Swapping residues in a nanobody against Exportin-4

The surface of Exportin-4 covered by this nanobody was built from neighbouring helices and the loops at their ends. It offered a serine-rich turn with hydroxyls and backbone groups for hydrogen bonding, beside a hydrophobic patch of leucine and valine side chains. All structures and effects on binding described here were computed, not measured.

Target sequence: MMKFCTVAYRTVKQALGLPTARSAGASSCRVKGCCPGPSLTHACAVFRLQAPPSMVNSEQRQHAEHIFLSFRKSKSPFAVCKHILETSKVDYVLFQAATAIMEAVVREWILLEKGSVESLRTFLLTYVLQRPNLQKYVREQILLAVAVIVKRGSLDKSIDCKSIFHEVSQLISSGSPTVQTLACSILTALLSEFSSSSKTSNIGLSMEFHGNCKRVFQEEDLRQIFMLTVEVLQEFSRRETLSAQMSSVFQRYLALANQVLSWNFLPPNYIL

Starting nanobody: EVQLVESGGGLVQAGGSLRLSCVASGITISKRLLAWYRQPPGNERDWVATIFGGIIDYADSVKGRFTVSRDNAKNTLYLQMNSLEPEDTATYYCWDLMNKIWGQGTLVTVSS

This is the structural model for those sequences.
């Protein structure tokens, strides 16, 4: 445990390229031998949150919670979060980094250049496409972040929000059941986010913003998602037999088709 | 610049074996979503196999006969083709889905 915390601390410090933990003046690691300095690493915080009550008291657990909450409020955390995503082996740390990215994109949207937004979306999607063994809740959180970024930028014609559908089409055409499952997960995240309201979305903007995003999506993109879904279903239905893996993919695309068919349409001239 | 170069094709009798190679430059194969495709004469490209991290998916027509492997030190993707049939005659391509890059292909001809 002591060597683990020391290694994790050194790794995070090197990766951040920043002085350690100025915002952590109230934050300290109380697990002796695990964190030798007053500054905390995310690895120590994860240990405190996940450790049984016999190893970590309430004060230590509250301290670890403050580290993640403070991290989530960090200004422009993108480089730090990208590094955490690339280097951490702890699923909960990956989840928190994805959440921090998503929240920071929304919070700092006006300050972000469009090239940075598109690069960030590409990074997150590529991250998922390189890691087939991500835990489901981590993958889903990263795809939620992608969907939130796409939605937040969808009303700005200067931002590329359509290339993701071309990328998904290419993933589907691969023929691989594993890759087609990921394509389905991407489409599901987009469909769910664009159908959500100001009360259910992480974006937090007005009902008018969400209504406009939904209207444009239903007029421009929903049919394409349905056509892609039908193409997969038709390909699978023509087969004489399906493996267990192929049957699972087929069921996922059936659920996706049902989600599209259950879409609650706004009137065509809905303008706010 | 990203390039994929296939090699190892040739003439083989039915029931024979070949190993195809795809050498990559400008990318690290271990981090890529890569696939083998084949294009039979006069037909469209058909998916053969995909490697995604440690997971490999095969088309039903080649499952059990073809094996994909990777040599990270040589930055090379392999396709071991056993029990070849005349229906396996095609130009075989390596594909990088993330960069949307095809190789030039390598011709495999299986004679009866």
């Amino acid at each position: 445990m002591m060597k683990f915390c020391t290694v994790a601390y050194r790794t995070v410090k090197q990766a951040l390229g920043l002085p350690t933990a100025r915002s952590a003046g109230a934050s300290s690691c109380r697990v002796k031998g695990c964190c030798p300095g007053p500054s905390l690493t995310h690895a120590c915080a994860v240990f405190r949150l996940q450790a049984p009550p016999s190893m970590v008291n309430s004060e230590q657990r509250q301290h670890a919670e403050h580290i993640f909450l403070s991290f989530r409020k960090s200004k422009s955390p993108f480089a730090v979060c990208k590094h955490i995503l690339e280097t951490s082996k702890v699923d909960y740390v990956l989840f928190q980094a994805a959440t921090a990215i998503m929240e920071a994109v929304v919070r700092e949207w006006i300050l972000l250049e469009k090239g940075s937004v598109e690069s960030l979306r590409t990074f997150l999607l590529t991250y998922v496409l390189q890691r087939p063994n991500l835990q489901k809740y981590v993958r889903e959180q990263i795809l939620l972040a992608v969907a939130v970024i796409v939605k937040r930028g969808s009303l700005d014609k200067s931002i590329d929000c359509k290339s993701i559908f071309h990328e998904v089409s290419q993933l589907i055409s691969s023929g691989s059941p594993t890759v087609q499952t990921l394509a389905c997960s991407i489409l599901t995240a987009l469909l769910s986010e664009f159908s959500s309201s100001s009360k259910t979305s992480n974006i937090g903007l007005s009902m008018e913003f969400h209504g406009n995003c939904k209207r444009v999506f239903q007029e421009e993109d929903l049919r394409q998602i349905f056509m892609l879904t039908v193409e997969v279903l038709q390909e699978f239905s023509r087969r004489e037999t399906l493996s267990a893996q192929m049957s699972s993919v087929f069921q996922r695309y059936l659920a996706l088709a049902n989600q599209v068919l259950s879409w609650n349409f706004l009137p065509p001239n809905y303008i706010l | 610049e990203v390039q994929l170069v296939e090699s190892g094709g040739g003439l083989v009798q039915a029931g024979g074996s070949l190993r195809l190679s795809c050498v990559a430059s400008g990318i690290t194969i271990s981090k890529r979503l890569l696939a083998w495709y084949r294009q039979p004469p006069g037909n469209e490209r058909d998916w053969v196999a995909t490697i995604f991290g440690g997971i490999i998916d095969y088309a039903d027509s080649v499952k059990g006969r073809f094996t994909v492997s990777r040599d990270n030190a040589k930055n090379t993707l392999y396709l071991q083709m056993n029990s070849l049939e005349p229906e396996d005659t095609a130009t075989y391509y390596c594909w990088d889905l993330m960069n949307k890059i095809w190789g030039q292909g390598t011709l495999v001809t299986v004679s009866s």

Residues are numbered sequentially along each chain, without an antibody numbering scheme. At the start, the binder's Asp57 hydrogen-bonded to target Ser176 and Thr178 at the turn, while its framework residues Tyr37 and Trp47 bonded to the target backbone nearby. Binder Leu33, Phe52 and Leu97, one from each of the binding loops CDR1, CDR2 and CDR3, covered the hydrophobic patch. Each round was built from, and compared with, the best design so far, called the baseline.

Round 1 made two CDR1 swaps, K31M and L33P, and predicted affinity fell sharply. Binder Lys31 had only grazed target Gln130, whereas Leu33 had rested against the target's Val179. The variant could not be placed on the target with confidence. Proline restricts the backbone and lacks an amide hydrogen, so it may have distorted the loop, although either swap could have contributed. Both were discarded.

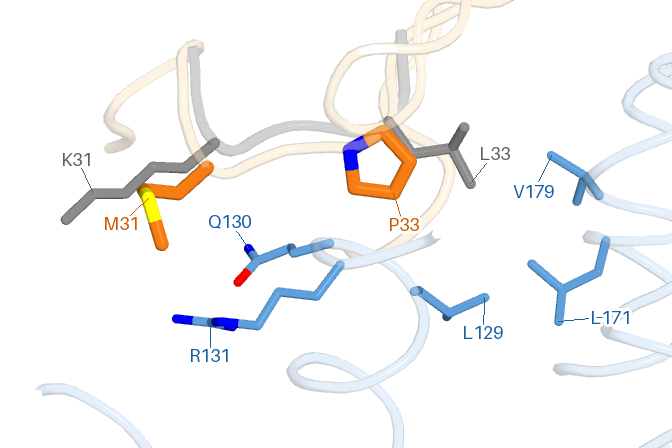
K31M and L33P near target Gln130, Leu171 and Val179, with old side chains in gray, new ones in orange and target residues in blue. Only one of the repeated predictions is pictured each time, with dashes for its possible hydrogen bonds; only those that persist from model to model count as bonds in the text.

Round 2 paired D57A with K100L, and the computed effect was a large loss of binding. Binder Asp57 had bonded to target Ser176 and to both the side chain and backbone of Thr178, while Lys100, in CDR3, had lain against target Gln170. No reliable pose emerged, and the baseline stood. A carboxylate can accept several hydrogen bonds and alanine's methyl group none, which plausibly explained much of the loss.

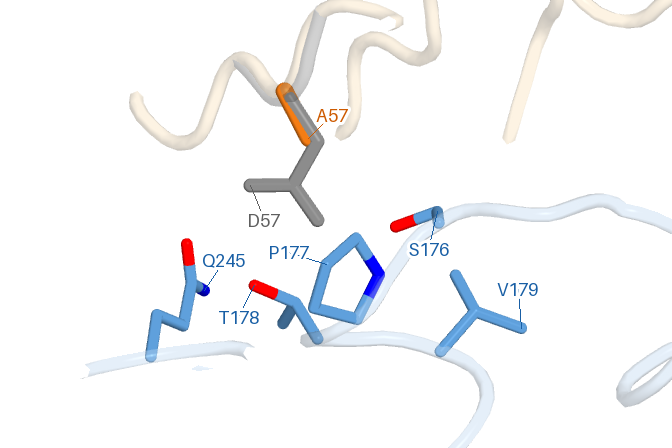
D57A laid onto the earlier pose, beside target Ser176, Pro177 and Thr178.

Round 3 introduced G54T in CDR2 and L97F in CDR3, and the variant was predicted to bind better. Binder Leu97 had contacted target Leu171, and the broader phenylalanine reached Ser174 and Val179 as well. Binder Gly54 had brushed target Pro132, while Thr54 found no lasting partner. Elsewhere, the binder's Phe52 gained contact with target Arg131, and its Tyr37 and Trp47 each lost a hydrogen bond. Wider coverage of the hydrophobic patch may have outweighed those losses. Both swaps entered the baseline.

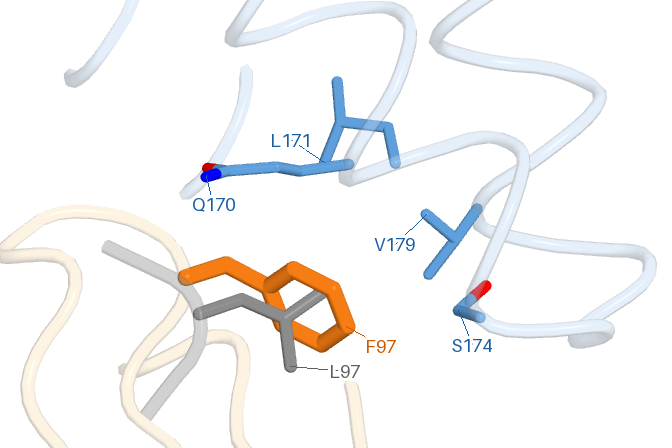
L97F among target Leu171, Ser174 and Val179.

Round 4 tried R32K and F97L, and with these included the binder was expected to underperform the baseline. Position 32 in CDR1 skimmed target Gln130 with either side chain. Leucine at binder position 97 hardly reached the target residues that phenylalanine had covered, although Trp47 recovered its bond to the backbone of target Ser174. This supported the idea that the ring was useful in this pose, and the baseline kept it.

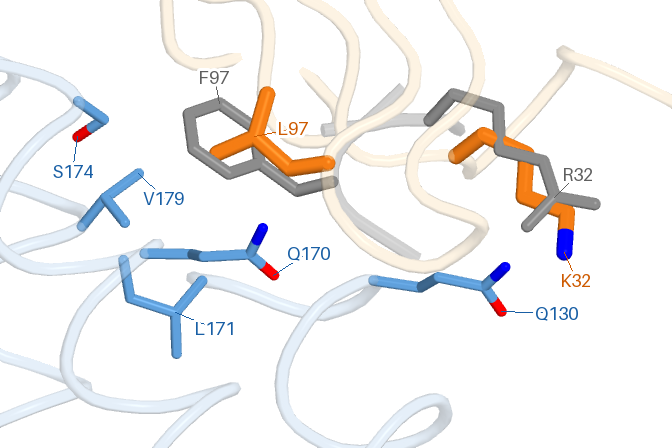
R32K and F97L with target Gln130, Leu171, Ser174 and Val179.

Round 5 combined I55L with K100R, and predicted affinity dropped steeply. Binder Ile55, in CDR2, had lightly touched target Pro132 and Thr178, and Lys100 by now formed a salt bridge with target Glu167. Both swaps preserved chemical character, yet the variant had no dependable pose, so the contacts left the loss unexplained. Neither was kept.

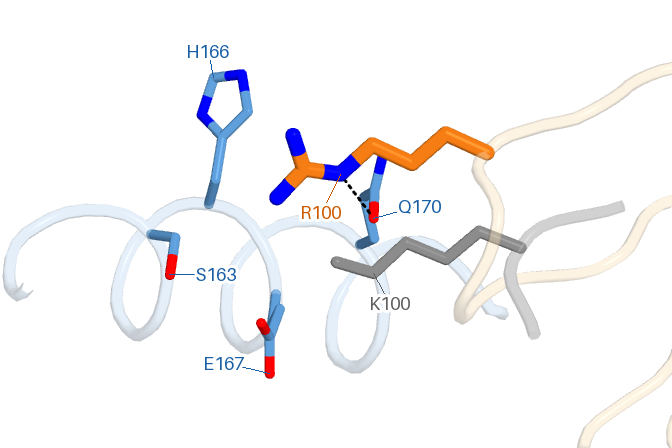
K100R near target His166, Glu167 and Gln170.

Round 6 tested D57P with F97L, and modelled engagement of the target was greatly reduced. The binder gave up both the carboxylate that held target Ser176 and Thr178 and the ring that covered target Leu171 and Val179, and its placement became uncertain. Since F97L had been part of a milder loss in round 4, proline probably added damage of its own. The baseline was unchanged.

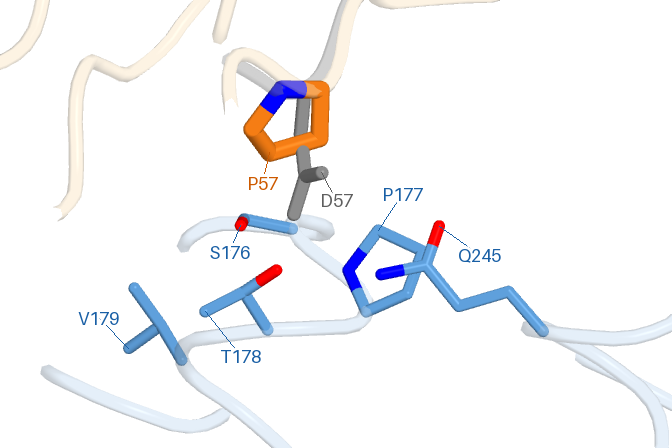
D57P laid onto the earlier pose, next to target Ser176, Pro177 and Thr178.

Round 7 made D57N and W95N, giving a variant predicted to bind far worse. No trustworthy pose was found, and the pair was dropped. Asparagine resembles aspartate in shape but is neutral and replaces an acceptor oxygen with a donor group, which may have suited target Ser176 and Thr178 poorly. Binder Trp95, in CDR3, had made no steady target contact, though its bulk could have supported the loop.

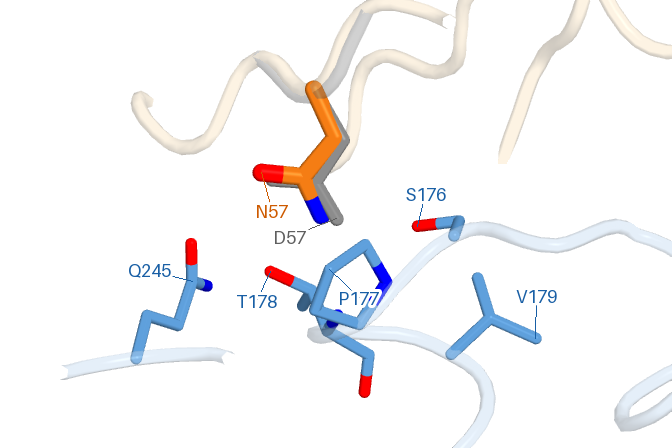
D57N laid onto the earlier pose, with target Ser176, Thr178 and Val179.

Round 8 brought K31T and F97A, and with this pair the binder was expected to outbind the baseline by a wide margin. The pose shifted. Binder Ala97 sat against target Ser173, away from the ring's former partners, while Leu33 moved from the target's Val179 to its Leu171 and Ser174. The backbone of framework Arg45 gained a hydrogen bond to target Arg239. Binder Thr31 made no steady contact where lysine had grazed target Gln130.

One reading was that phenylalanine filled the old arrangement better than leucine, while alanine allowed a different arrangement altogether. An indirect contribution from K31T could not be excluded. Both swaps were carried forward.

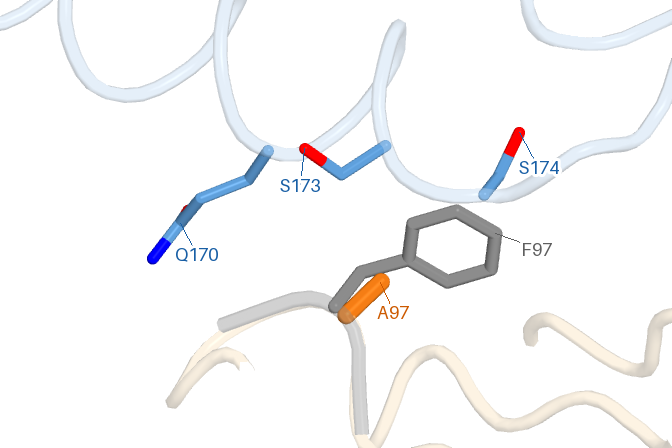
F97A with the old binder laid onto the new pose, near target Gln170, Ser173 and Ser174.

Round 9 applied T54G and A97L, and predicted affinity went far down. In the new pose, binder Thr54 had hydrogen-bonded with target Gln130, a link that glycine did not keep. Binder Leu97 returned to target Leu171, Leu33 slid back to target Val179, and the Arg45 bond disappeared. The complex thus resembled its starting arrangement, suggesting that Thr54, Ala97 or both sustained the newer one. Both stayed in the baseline.

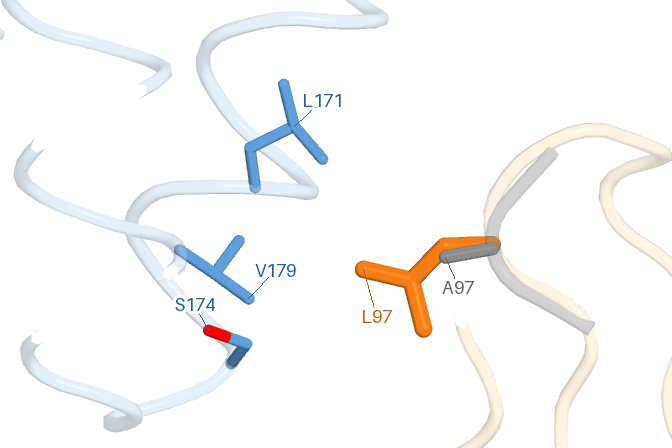
A97L with the old binder laid onto the new pose, near target Leu171, Ser174 and Val179.

Round 10 joined D57E to A97R, and the predicted effect on binding was a severe reduction. The variant could not be positioned reliably and was set aside. Glutamate kept the charge of binder Asp57, but its extra methylene may have overshot target Ser176 and Thr178. Arginine may equally have crowded the spot where alanine met target Ser173.

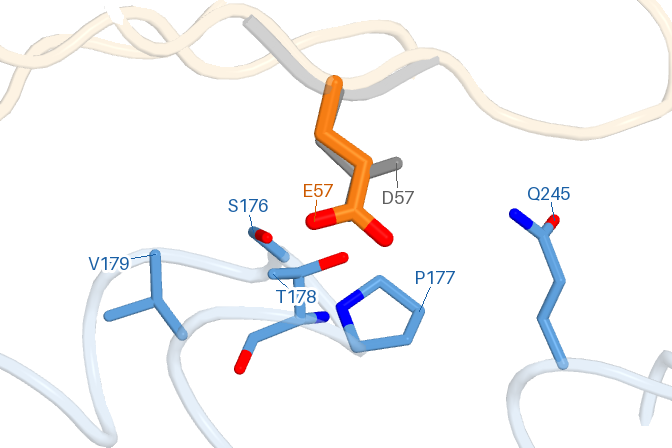
D57E laid onto the earlier pose, alongside target Ser176, Pro177 and Thr178.

Round 11 introduced F52L and K100R, and the variant was computed to bind much more weakly. Binder Phe52 had pressed against target Leu129 and Leu171, whereas leucine only brushed Leu129 and Val179. Binder Arg100 kept lysine's hydrogen bond to target Ser169 and added one to its backbone, but bonds to target Arg239 and Gln245 vanished elsewhere. The local gain apparently could not offset a looser fit overall, and neither swap was retained.

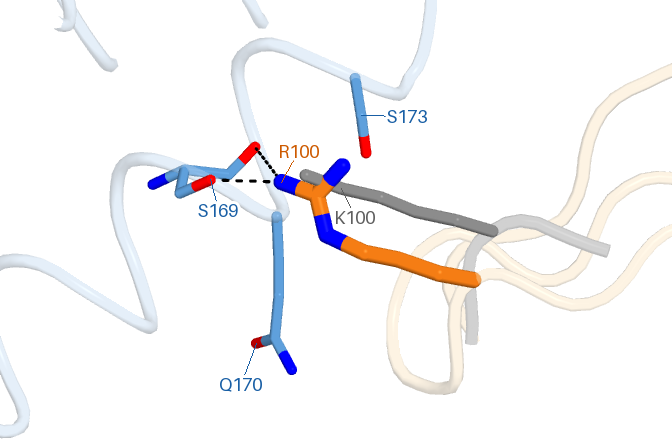
K100R beside target Ser169, Gln170 and Ser173.

Round 12 tried T54V and A59R, both in CDR2, and with them the binder was expected to track the baseline closely. Valine kept the bond from the binder's backbone to target Gln130 and replaced threonine's other bond with packing, suggesting that the hydroxyl was dispensable. Binder position 59 scarcely reached target Gln245 as either alanine or arginine. Although the backbone of binder Ala97 gained a bond to target Ser173, the baseline remained as it was.

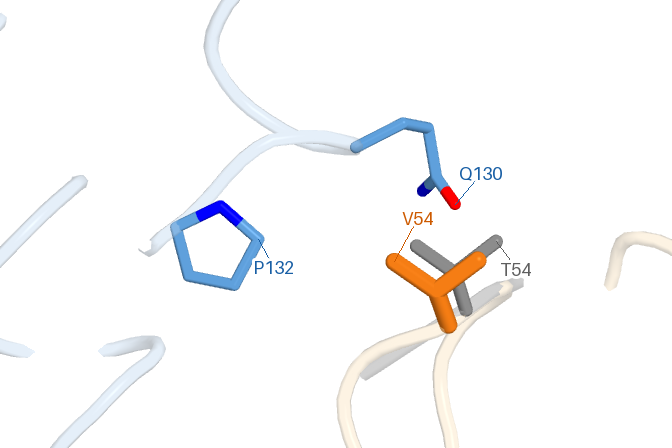
T54V near target Gln130 and Pro132.

Round 13 made L33I and I55L, and predicted affinity rose. Binder Ile33 retained contact with target Leu171 and Ser174 and added Gln170. Binder Leu55 stayed on target Val179 but left Pro132. Elsewhere, binder Phe52 lost contact with target Leu171, and the binder's Thr54 and Met98 each lost a hydrogen bond. Moving a side chain's branch point can refine a fit, but the contacts did not clearly explain this gain. Both swaps joined the baseline.

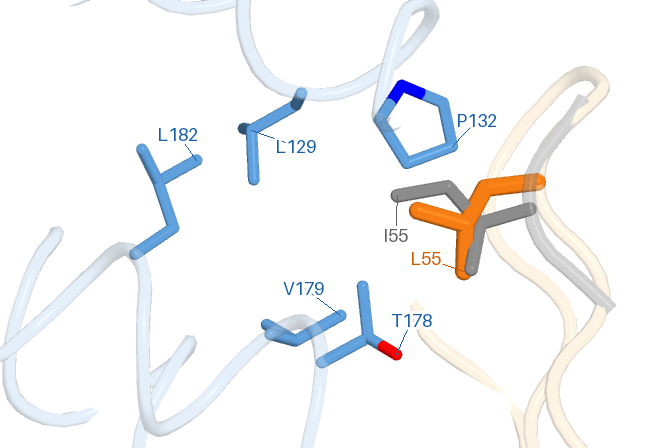
I55L among target Pro132, Thr178 and Val179.

Round 14 paired Y58H with A97M, and computed engagement of the target fell far below the baseline. Position 58 in CDR2 bonded to target Gln245 through its backbone with either side chain. Binder Met97 lay against target Gln170 and Ser174 instead of Ser173, and binder Trp95 lost its bond to the Ser173 backbone. The longer side chain may have pushed CDR3 away from that serine, though Y58H was not tested alone. Both swaps were discarded.

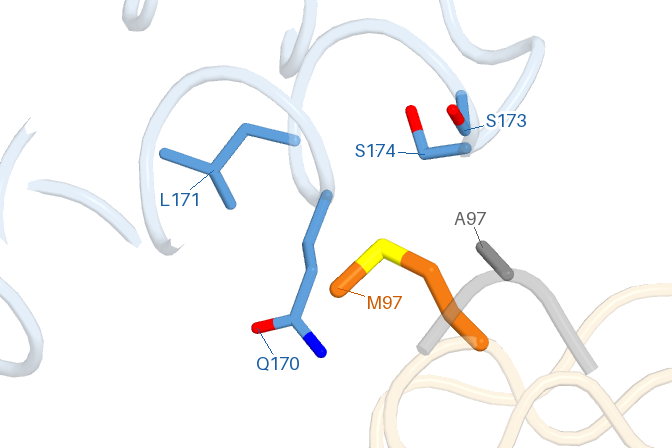
A97M with target Gln170, Ser173 and Ser174.

The best design was therefore the one from round 13, which differed from the start by K31T, L33I, G54T, I55L and L97A. It was predicted to bind far better than the starting nanobody, through a confidently modelled interface.

Final nanobody: EVQLVESGGGLVQAGGSLRLSCVASGITISTRILAWYRQPPGNERDWVATIFGTLIDYADSVKGRFTVSRDNAKNTLYLQMNSLEPEDTATYYCWDAMNKIWGQGTLVTVSS

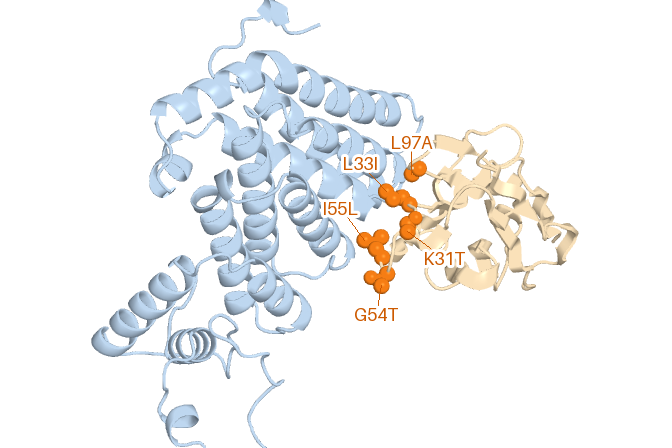
The whole final complex, with the target in pale blue, the binder in pale orange and the side chains that differ from the start as orange spheres.

Taken together, the predictions favored a short acidic side chain, binder Asp57, facing target Ser176 and Thr178. For the hydrophobic patch they favored an aromatic residue and branched aliphatic ones, with Phe52 on target Leu129, Ile33 on target Leu171 and Leu55 on target Val179. In the final pose they preferred a small Ala97 against target Ser173, whose backbone also bonded to binder Trp95. Polar contacts completed the interface, linking binder Thr54 to target Gln130, binder Arg45 and Asp46 to target Arg239, and binder Tyr58 and Asp60 to target Gln245. Valine at binder position 54 and arginine at 59 appeared to be tolerated.

Because swaps always came in pairs, each single-residue preference remained an inference. With that caution, the predictions argued against replacing the binder's Asp57 even with a close relative, putting proline at 33, shrinking Phe52, exchanging Lys100, or restoring bulk at 97 once the binder had settled against target Ser173.